How can a nanobody grip a helical surface where greasy side chains lie beside long, charged ones? Covering nonpolar atoms is generally favorable, while burying a polar group without a partner has a cost. The target that poses this problem here is an anti-sigma factor antagonist from Bacillota. All structures and effects below are computer predictions, and none has been confirmed by experiment.

Target: MPLTVKKQGEKLVASIRGDIDHHSALALRNAIDEAISRFRSKTLVLDFSEVTFMDSSGVGLVLGRYRNICAYGGELELRGLSLRHMKIMKLSGIEKIAKIKGGEENVKAAK

Starting nanobody: QVQLVESGGGLVQPGRSLRLSCAASGYKGSFPNMAWYRQAPGKQRELVASIFGETYTEYADSVKGRFTISRDNGKNTVYLQMNSLKPEDTAVYYCNVLPPNYWGQGTQVTVSS

Modelled complex:
Amino acid sequence: MPLTVKKQGEKLVASIRGDIDHHSALALRNAIDEAISRFRSKTLVLDFSEVTFMDSSGVGLVLGRYRNICAYGGELELRGLSLRHMKIMKLSGIEKIAKIKGGEENVKAAK
Amino acid sequence: QVQLVESGGGLVQPGRSLRLSCAASGYKGSFPNMAWYRQAPGKQRELVASIFGETYTEYADSVKGRFTISRDNGKNTVYLQMNSLKPEDTAVYYCNVLPPNYWGQGTQVTVSS
Repeated sequence: MPLTVKKQGEKLVASIRGDIDHHSALALRNAIDEAISRFRSKTLVLDFSEVTFMDSSGVGLVLGRYRNICAYGGELELRGLSLRHMKIMKLSGIEKIAKIKGGEENVKAAK
Repeated sequence: QVQLVESGGGLVQPGRSLRLSCAASGYKGSFPNMAWYRQAPGKQRELVASIFGETYTEYADSVKGRFTISRDNGKNTVYLQMNSLKPEDTAVYYCNVLPPNYWGQGTQVTVSS
């Protein structure tokens, strides 16, 4: 399962590669939760820049991690969502619980 | 003040059903996530079911196929339909909303056999 977890200052960055579906979501969930438990960083970053496919399991992956980090007052940030995946996340309402980053700096730079 | 009031707990025989309700009052919006947790004696509190928005649900493996979470956003109320109850389901059941993070006082469910 392609997952890299790296601590960067106050942030724990989980970089996900490949597919997120009901087959892969359990293993991803468990590995990220283990890292959360070990480091308890103030901010959990989920990086989707190398995710190729994502169904509704991606919404569940995000929500479950948010619930876990809220136990110690943590914050959730999503990075690297494609335009298609960002639309799915926003339609589900995930921005109510997570900061979504990506495209904002590119939009400003294109000016 | 936000108050979460659970109801519907009780003593039932194995194989029977219960429906838990939790109503939130004193809050002007809707909660993105509403959930049920449970805590059996001597065990840590565990997530039983969660509903995000109106349709995105998650369940503990031990209750999948038996329990159903639903919500009524117009009343800020969440429900847990518990079918085919087992002695292992005996616990205090807690309502939770997030964000913000509020908890109910709990309702006892006892499945005796």

Numbering is sequential along each chain, with no antibody scheme. Mutations are always in the binder.

## Design 1: N33E

Q: The binder's Asn33, in CDR1, rests against the target's Leu63. What does N33E do?

A: It is predicted to be advantageous. Glu33 forms a salt bridge with the target's Arg67, and the binder's Pro32 gains contact with the target's Ile97. The longer, acidic side chain probably helps by pairing with the arginine. This becomes the best design so far.

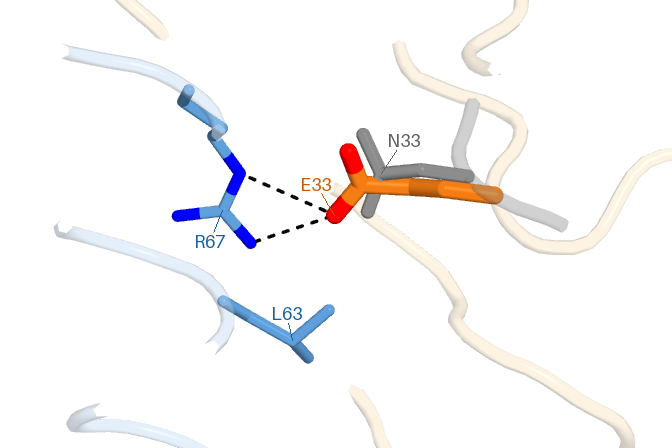
N33E near the target's Leu63 and Arg67, with the old side chain gray, the new one orange and target residues blue. Throughout, dashed lines are the polar contacts of just the one model drawn; the text counts only contacts that most of the models share.

## Design 2: F52G

Q: Phe52 in CDR2 covers the target's Leu63, Ser92, Gly93, Ile94 and Ile97. How does F52G fare?

A: The mutation is predicted to be severely damaging, and the binder cannot be placed reliably. Removing the side chain presumably leaves this largely nonpolar patch unfilled.

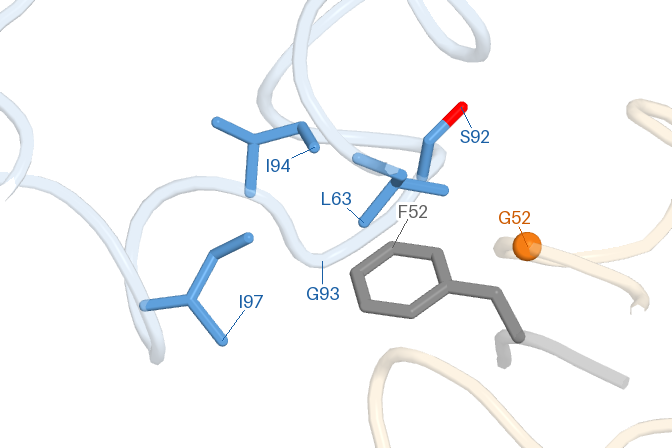
F52G with the target's Leu63, Ser92, Gly93, Ile94 and Ile97.

## Design 3: S50T

Q: Ser50 in CDR2 hydrogen-bonds to the target's Arg67. Does S50T matter?

A: It is predicted to be tolerated, with no real change, and Ser50 stays. Thr50 only grazes Arg67, which suggests that this hydrogen bond contributes little.

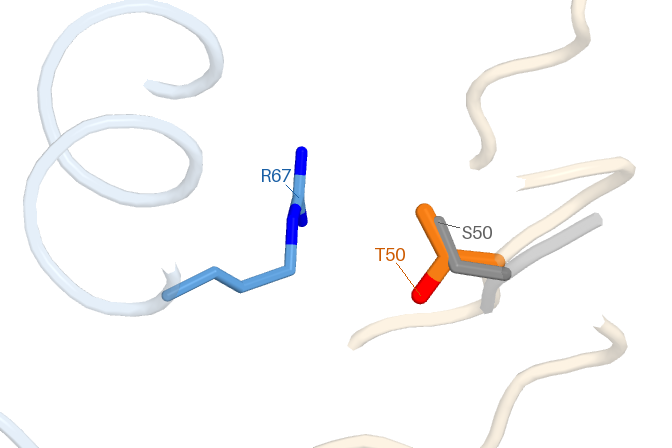
S50T beside the target's Arg67.

## Design 4: E33T

Q: The binder's Glu33 pairs with the target's Arg67. What follows from E33T?

A: A damaging effect is predicted. Thr33 makes no lasting contact, and the binder's Ser50 and Glu58 also lose their bonds to Arg67. A longer polar residue at position 33 may hold the arginine where these neighbors can reach it.

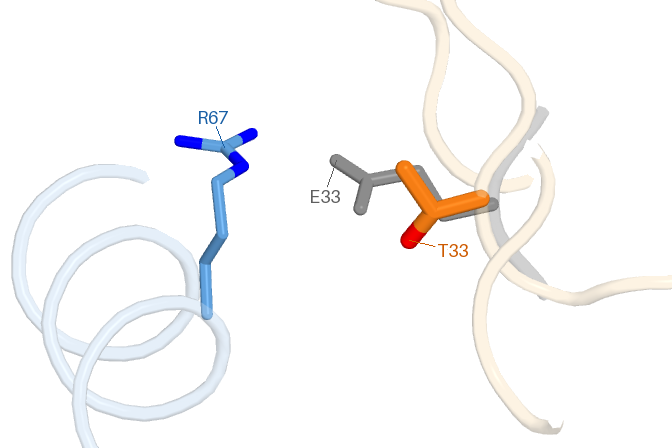
E33T beside the target's Arg67.

## Design 5: P32F and F52Y

Q: Pro32 in CDR1 touches the target's Lys96 and Ile97, and Phe52 covers the patch around the target's Ile94. What happens with P32F and F52Y together?

A: The pair is predicted to be highly damaging, leaving no dependable binding arrangement. Both add bulk, but this design alone cannot assign blame.

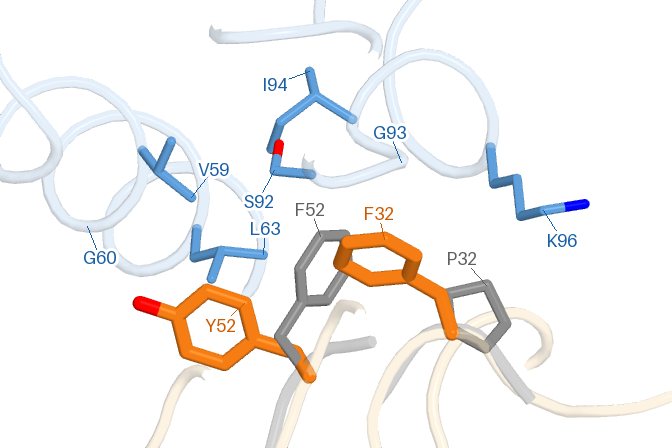
P32F and F52Y laid onto the earlier design's pose, with the target's Val59, Gly60, Leu63, Ser92, Gly93, Ile94 and Lys96.

## Design 6: F52Y

Q: F52Y alone adds a hydroxyl to the ring facing the target's Leu63, Ile94 and Ile97. What is the effect?

A: This too is predicted to be highly damaging, and the binder's position is uncertain. The hydroxyl may crowd the patch or be buried without a partner. F52Y would be enough to explain the previous result.

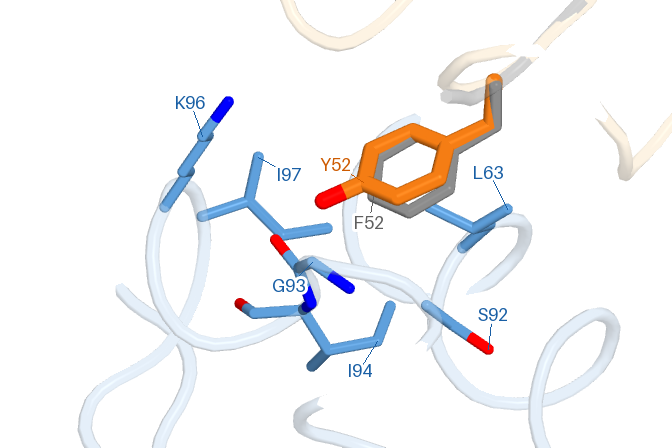
F52Y with the target's Leu63, Ser92, Gly93, Ile94, Lys96 and Ile97.

## Design 7: P32L

Q: How does P32L fare, replacing the proline that lies against the target's Lys96 and Ile97?

A: It is predicted to be strongly damaging, with no trustworthy model of the complex. Leucine may be too large here, or may change the shape of CDR1.

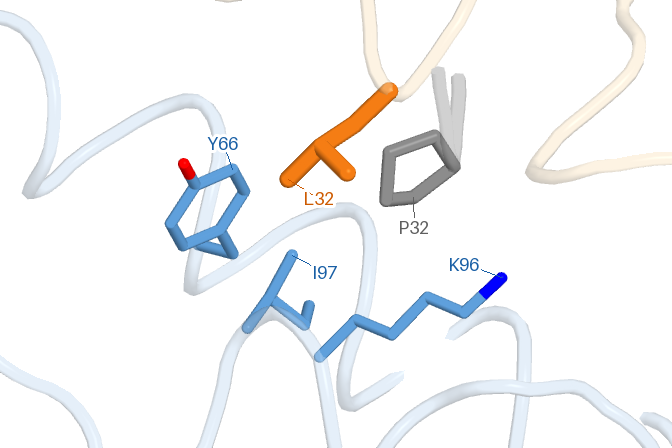
P32L with the target's Tyr66, Lys96 and Ile97.

## Design 8: P32G

Q: P32G removes that same ring from beside the target's Lys96 and Ile97. What results?

A: The mutation is predicted to be tolerated, an even trade, and Pro32 stays. Gly32 just brushes Lys96, but the binder's Ser30 gains a backbone hydrogen bond to that lysine, and Glu33 meets the target's Leu63. Small size seems to matter more here than proline's rigidity.

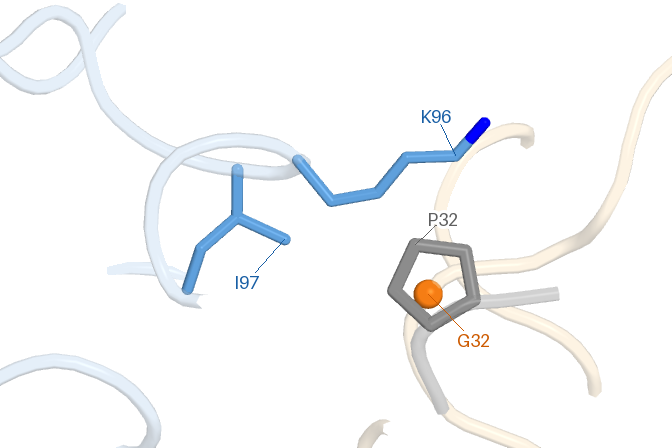
P32G with the target's Lys96 and Ile97.

## Design 9: F52L

Q: Phe52 spans the target's Leu63, Ser92, Gly93, Ile94 and Ile97. What does F52L do?

A: It is predicted to be strongly advantageous. Leu52 keeps all those contacts except Ile97, which the binder's Pro99 also leaves, while the binder's Tyr56 reaches the target's Ser92. A smaller, branched hydrocarbon probably fits the patch better than a flat ring. The best design so far now carries N33E and F52L.

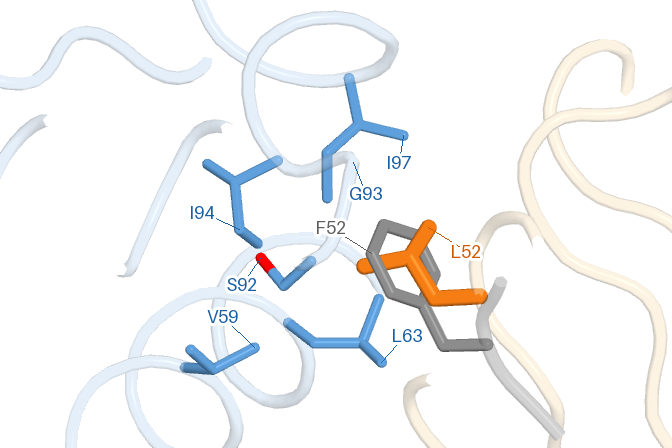
F52L with the target's Val59, Leu63, Ser92, Gly93, Ile94 and Ile97.

## Design 10: L98P

Q: Leu98 in CDR3 lies along the target's Tyr66, Arg67 and Cys70. How does L98P turn out?

A: The change is predicted to be very damaging. Pro98 keeps only Tyr66. The binder's Leu52 also loses the target's Leu63, and Glu58 loses its salt bridge. Proline's short reach and constrained backbone may unsettle the wider interface.

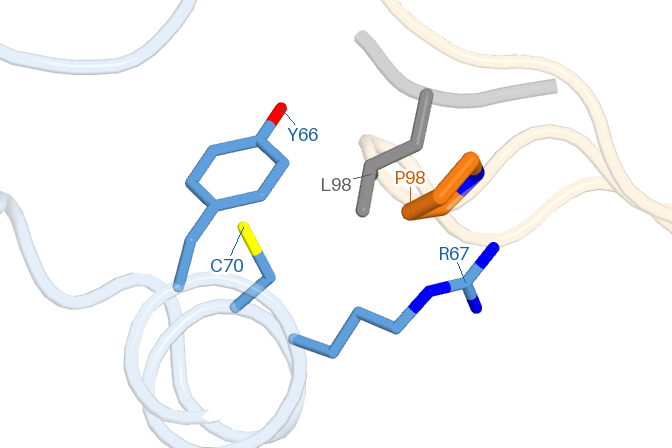
L98P with the target's Tyr66, Arg67 and Cys70.

## Design 11: L52H and Y56S

Q: Leu52 fills the patch around the target's Ile94. Tyr56, also in CDR2, touches the target's Val59, Leu63 and Ser92 and hydrogen-bonds to the Gly60 backbone. What comes of L52H with Y56S?

A: Together they are predicted to be severely damaging. The binder sits differently, with His52 against Val59 and Gly60 and Ser56 lacking any stable contact. Lost nonpolar coverage is a likely cause, though the two effects cannot be separated.

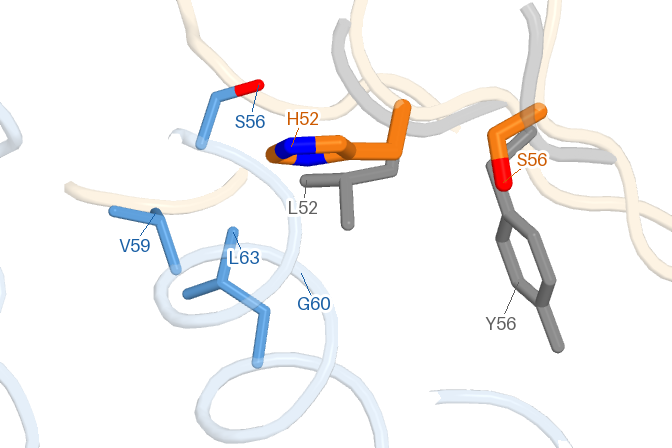
L52H and Y56S, with the old binder laid onto the new pose, near the target's Ser56, Val59, Gly60 and Leu63.

## Design 12: E33W

Q: Glu33 touches the target's Leu63 and forms a salt bridge with Arg67. What about E33W?

A: A strongly damaging effect is predicted. Trp33 contacts both residues, but the salt bridge is gone, as is the hydrogen bond from the binder's Ser50. The large ring apparently covers the arginine without satisfying its polar end.

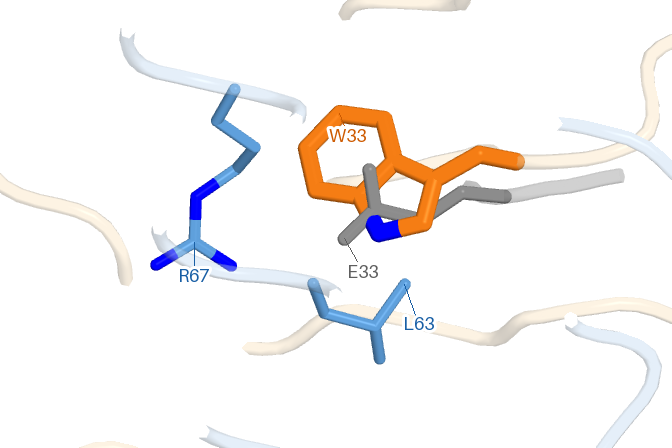
E33W with the target's Leu63 and Arg67.

## Design 13: G53V

Q: Gly53 in CDR2 makes only glancing contact with the target's Ser92. What does G53V bring?

A: It is predicted to be tolerated, with no clear gain, and is not kept. Val53 meets the target's Gly93 and Lys96, and the contacts do not explain why this fails to help.

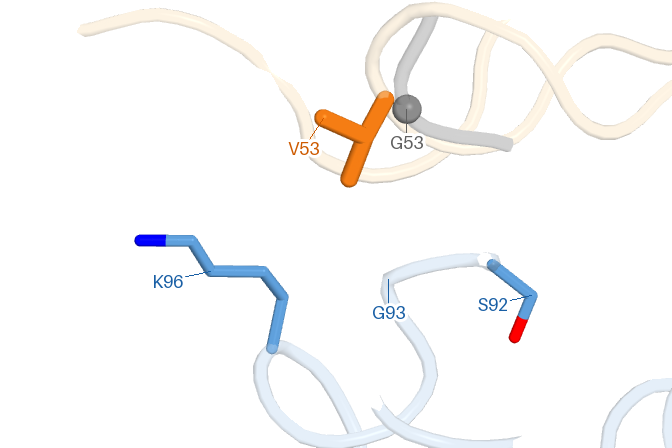
G53V with the target's Ser92, Gly93 and Lys96.

## Design 14: E58I

Q: Glu58 in CDR2 makes its own salt bridge with the target's Arg67. How does E58I fare?

A: The swap is predicted to be highly damaging, and no convincing arrangement emerges. Isoleucine cannot pair with a charge, so this salt bridge may be an important anchor.

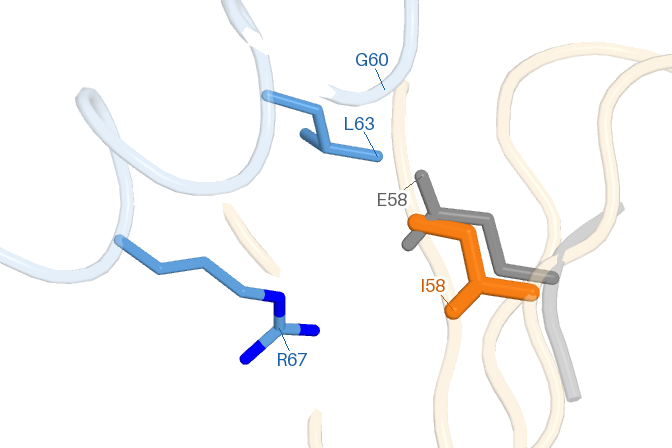
E58I with the target's Gly60, Leu63 and Arg67.

## Design 15: E33Y and P100N

Q: Glu33 contacts the target's Leu63 and Arg67, while Pro100 in CDR3 has no consistent partner. What do E33Y and P100N do together?

A: The combination is predicted to be advantageous. Tyr33 lies against the target's Leu63, Tyr66 and Arg67 and hydrogen-bonds to the arginine, while Asn100 stays clear of the target. The binder's framework Leu47 gains Arg67 and Leu52 gains the target's Ile97, though Ser50 and Tyr56 lose their hydrogen bonds. Tyrosine may supply both coverage and the polar bond that tryptophan lacked, but neither mutation is tested alone. Both join F52L in the best design so far.

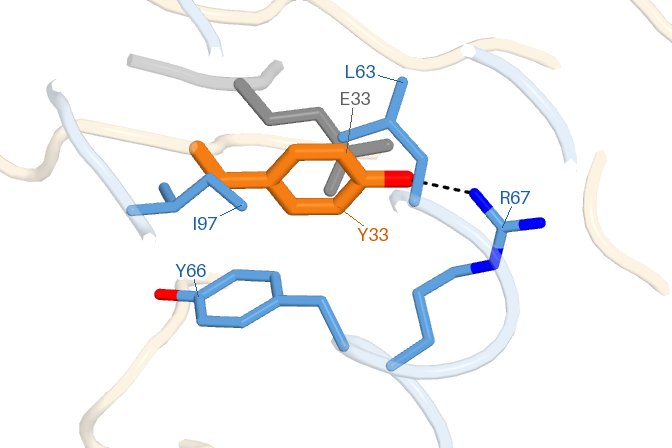
E33Y with the target's Leu63, Tyr66, Arg67 and Ile97.

## Design 16: L52Q and P99F

Q: Leu52 contacts the target's Leu63, Gly93, Ile94 and Ile97, and Pro99 in CDR3 skims the target's Tyr66 and Cys70. What follows from L52Q with P99F?

A: The pair is predicted to be severely damaging, and the binder's placement is unreliable. A polar amide probably suits the greasy patch poorly, but Phe99 could also be responsible.

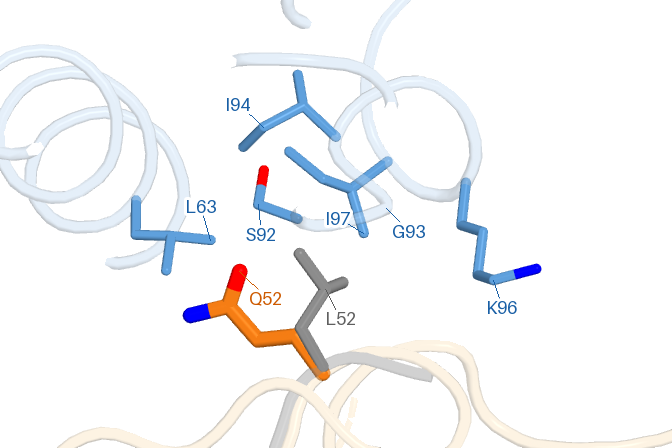
L52Q laid onto the earlier design's pose, with the target's Leu63, Ser92, Gly93, Ile94, Lys96 and Ile97.

## What the target wants

The best overall is design 15, which differs from the start by N33Y, F52L and P100N. Its interface is modelled with confidence and is predicted to be far better than the starting one.

Final nanobody: QVQLVESGGGLVQPGRSLRLSCAASGYKGSFPYMAWYRQAPGKQRELVASILGETYTEYADSVKGRFTISRDNGKNTVYLQMNSLKPEDTAVYYCNVLPNNYWGQGTQVTVSS

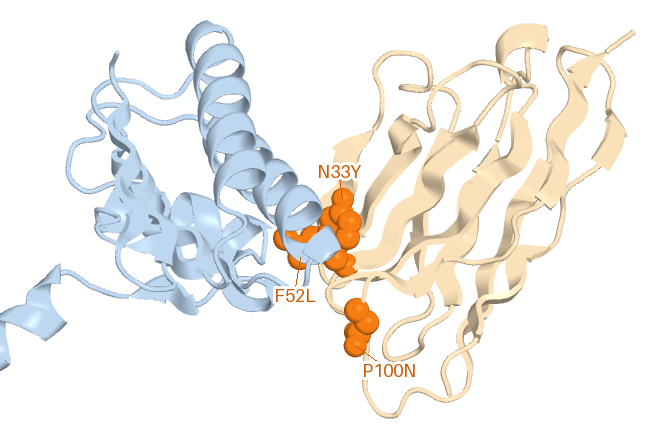
The final complex, with the target pale blue, the binder pale orange and side chains that differ from the start as orange spheres.

The predictions favor a medium-sized, nonpolar side chain at binder position 52, against the target's Leu63, Gly93, Ile94 and Ile97. Leucine does best, while glycine and tyrosine fare badly, as do paired mutations that include histidine or glutamine.

They also favor polar partners for the target's Arg67: glutamate at binder position 58, and a long side chain able to bond with it at 33, such as glutamate or tyrosine. Isoleucine at 58 and threonine or tryptophan at 33 are disfavored.

Around these anchors, the favored binder keeps Tyr56 over the target's Val59, Leu63 and Ser92, Leu98 rather than proline along Tyr66 and Cys70, and a small residue at 32 beside Lys96. Positions 50 and 53 accept the modest changes tried, with no predicted gain.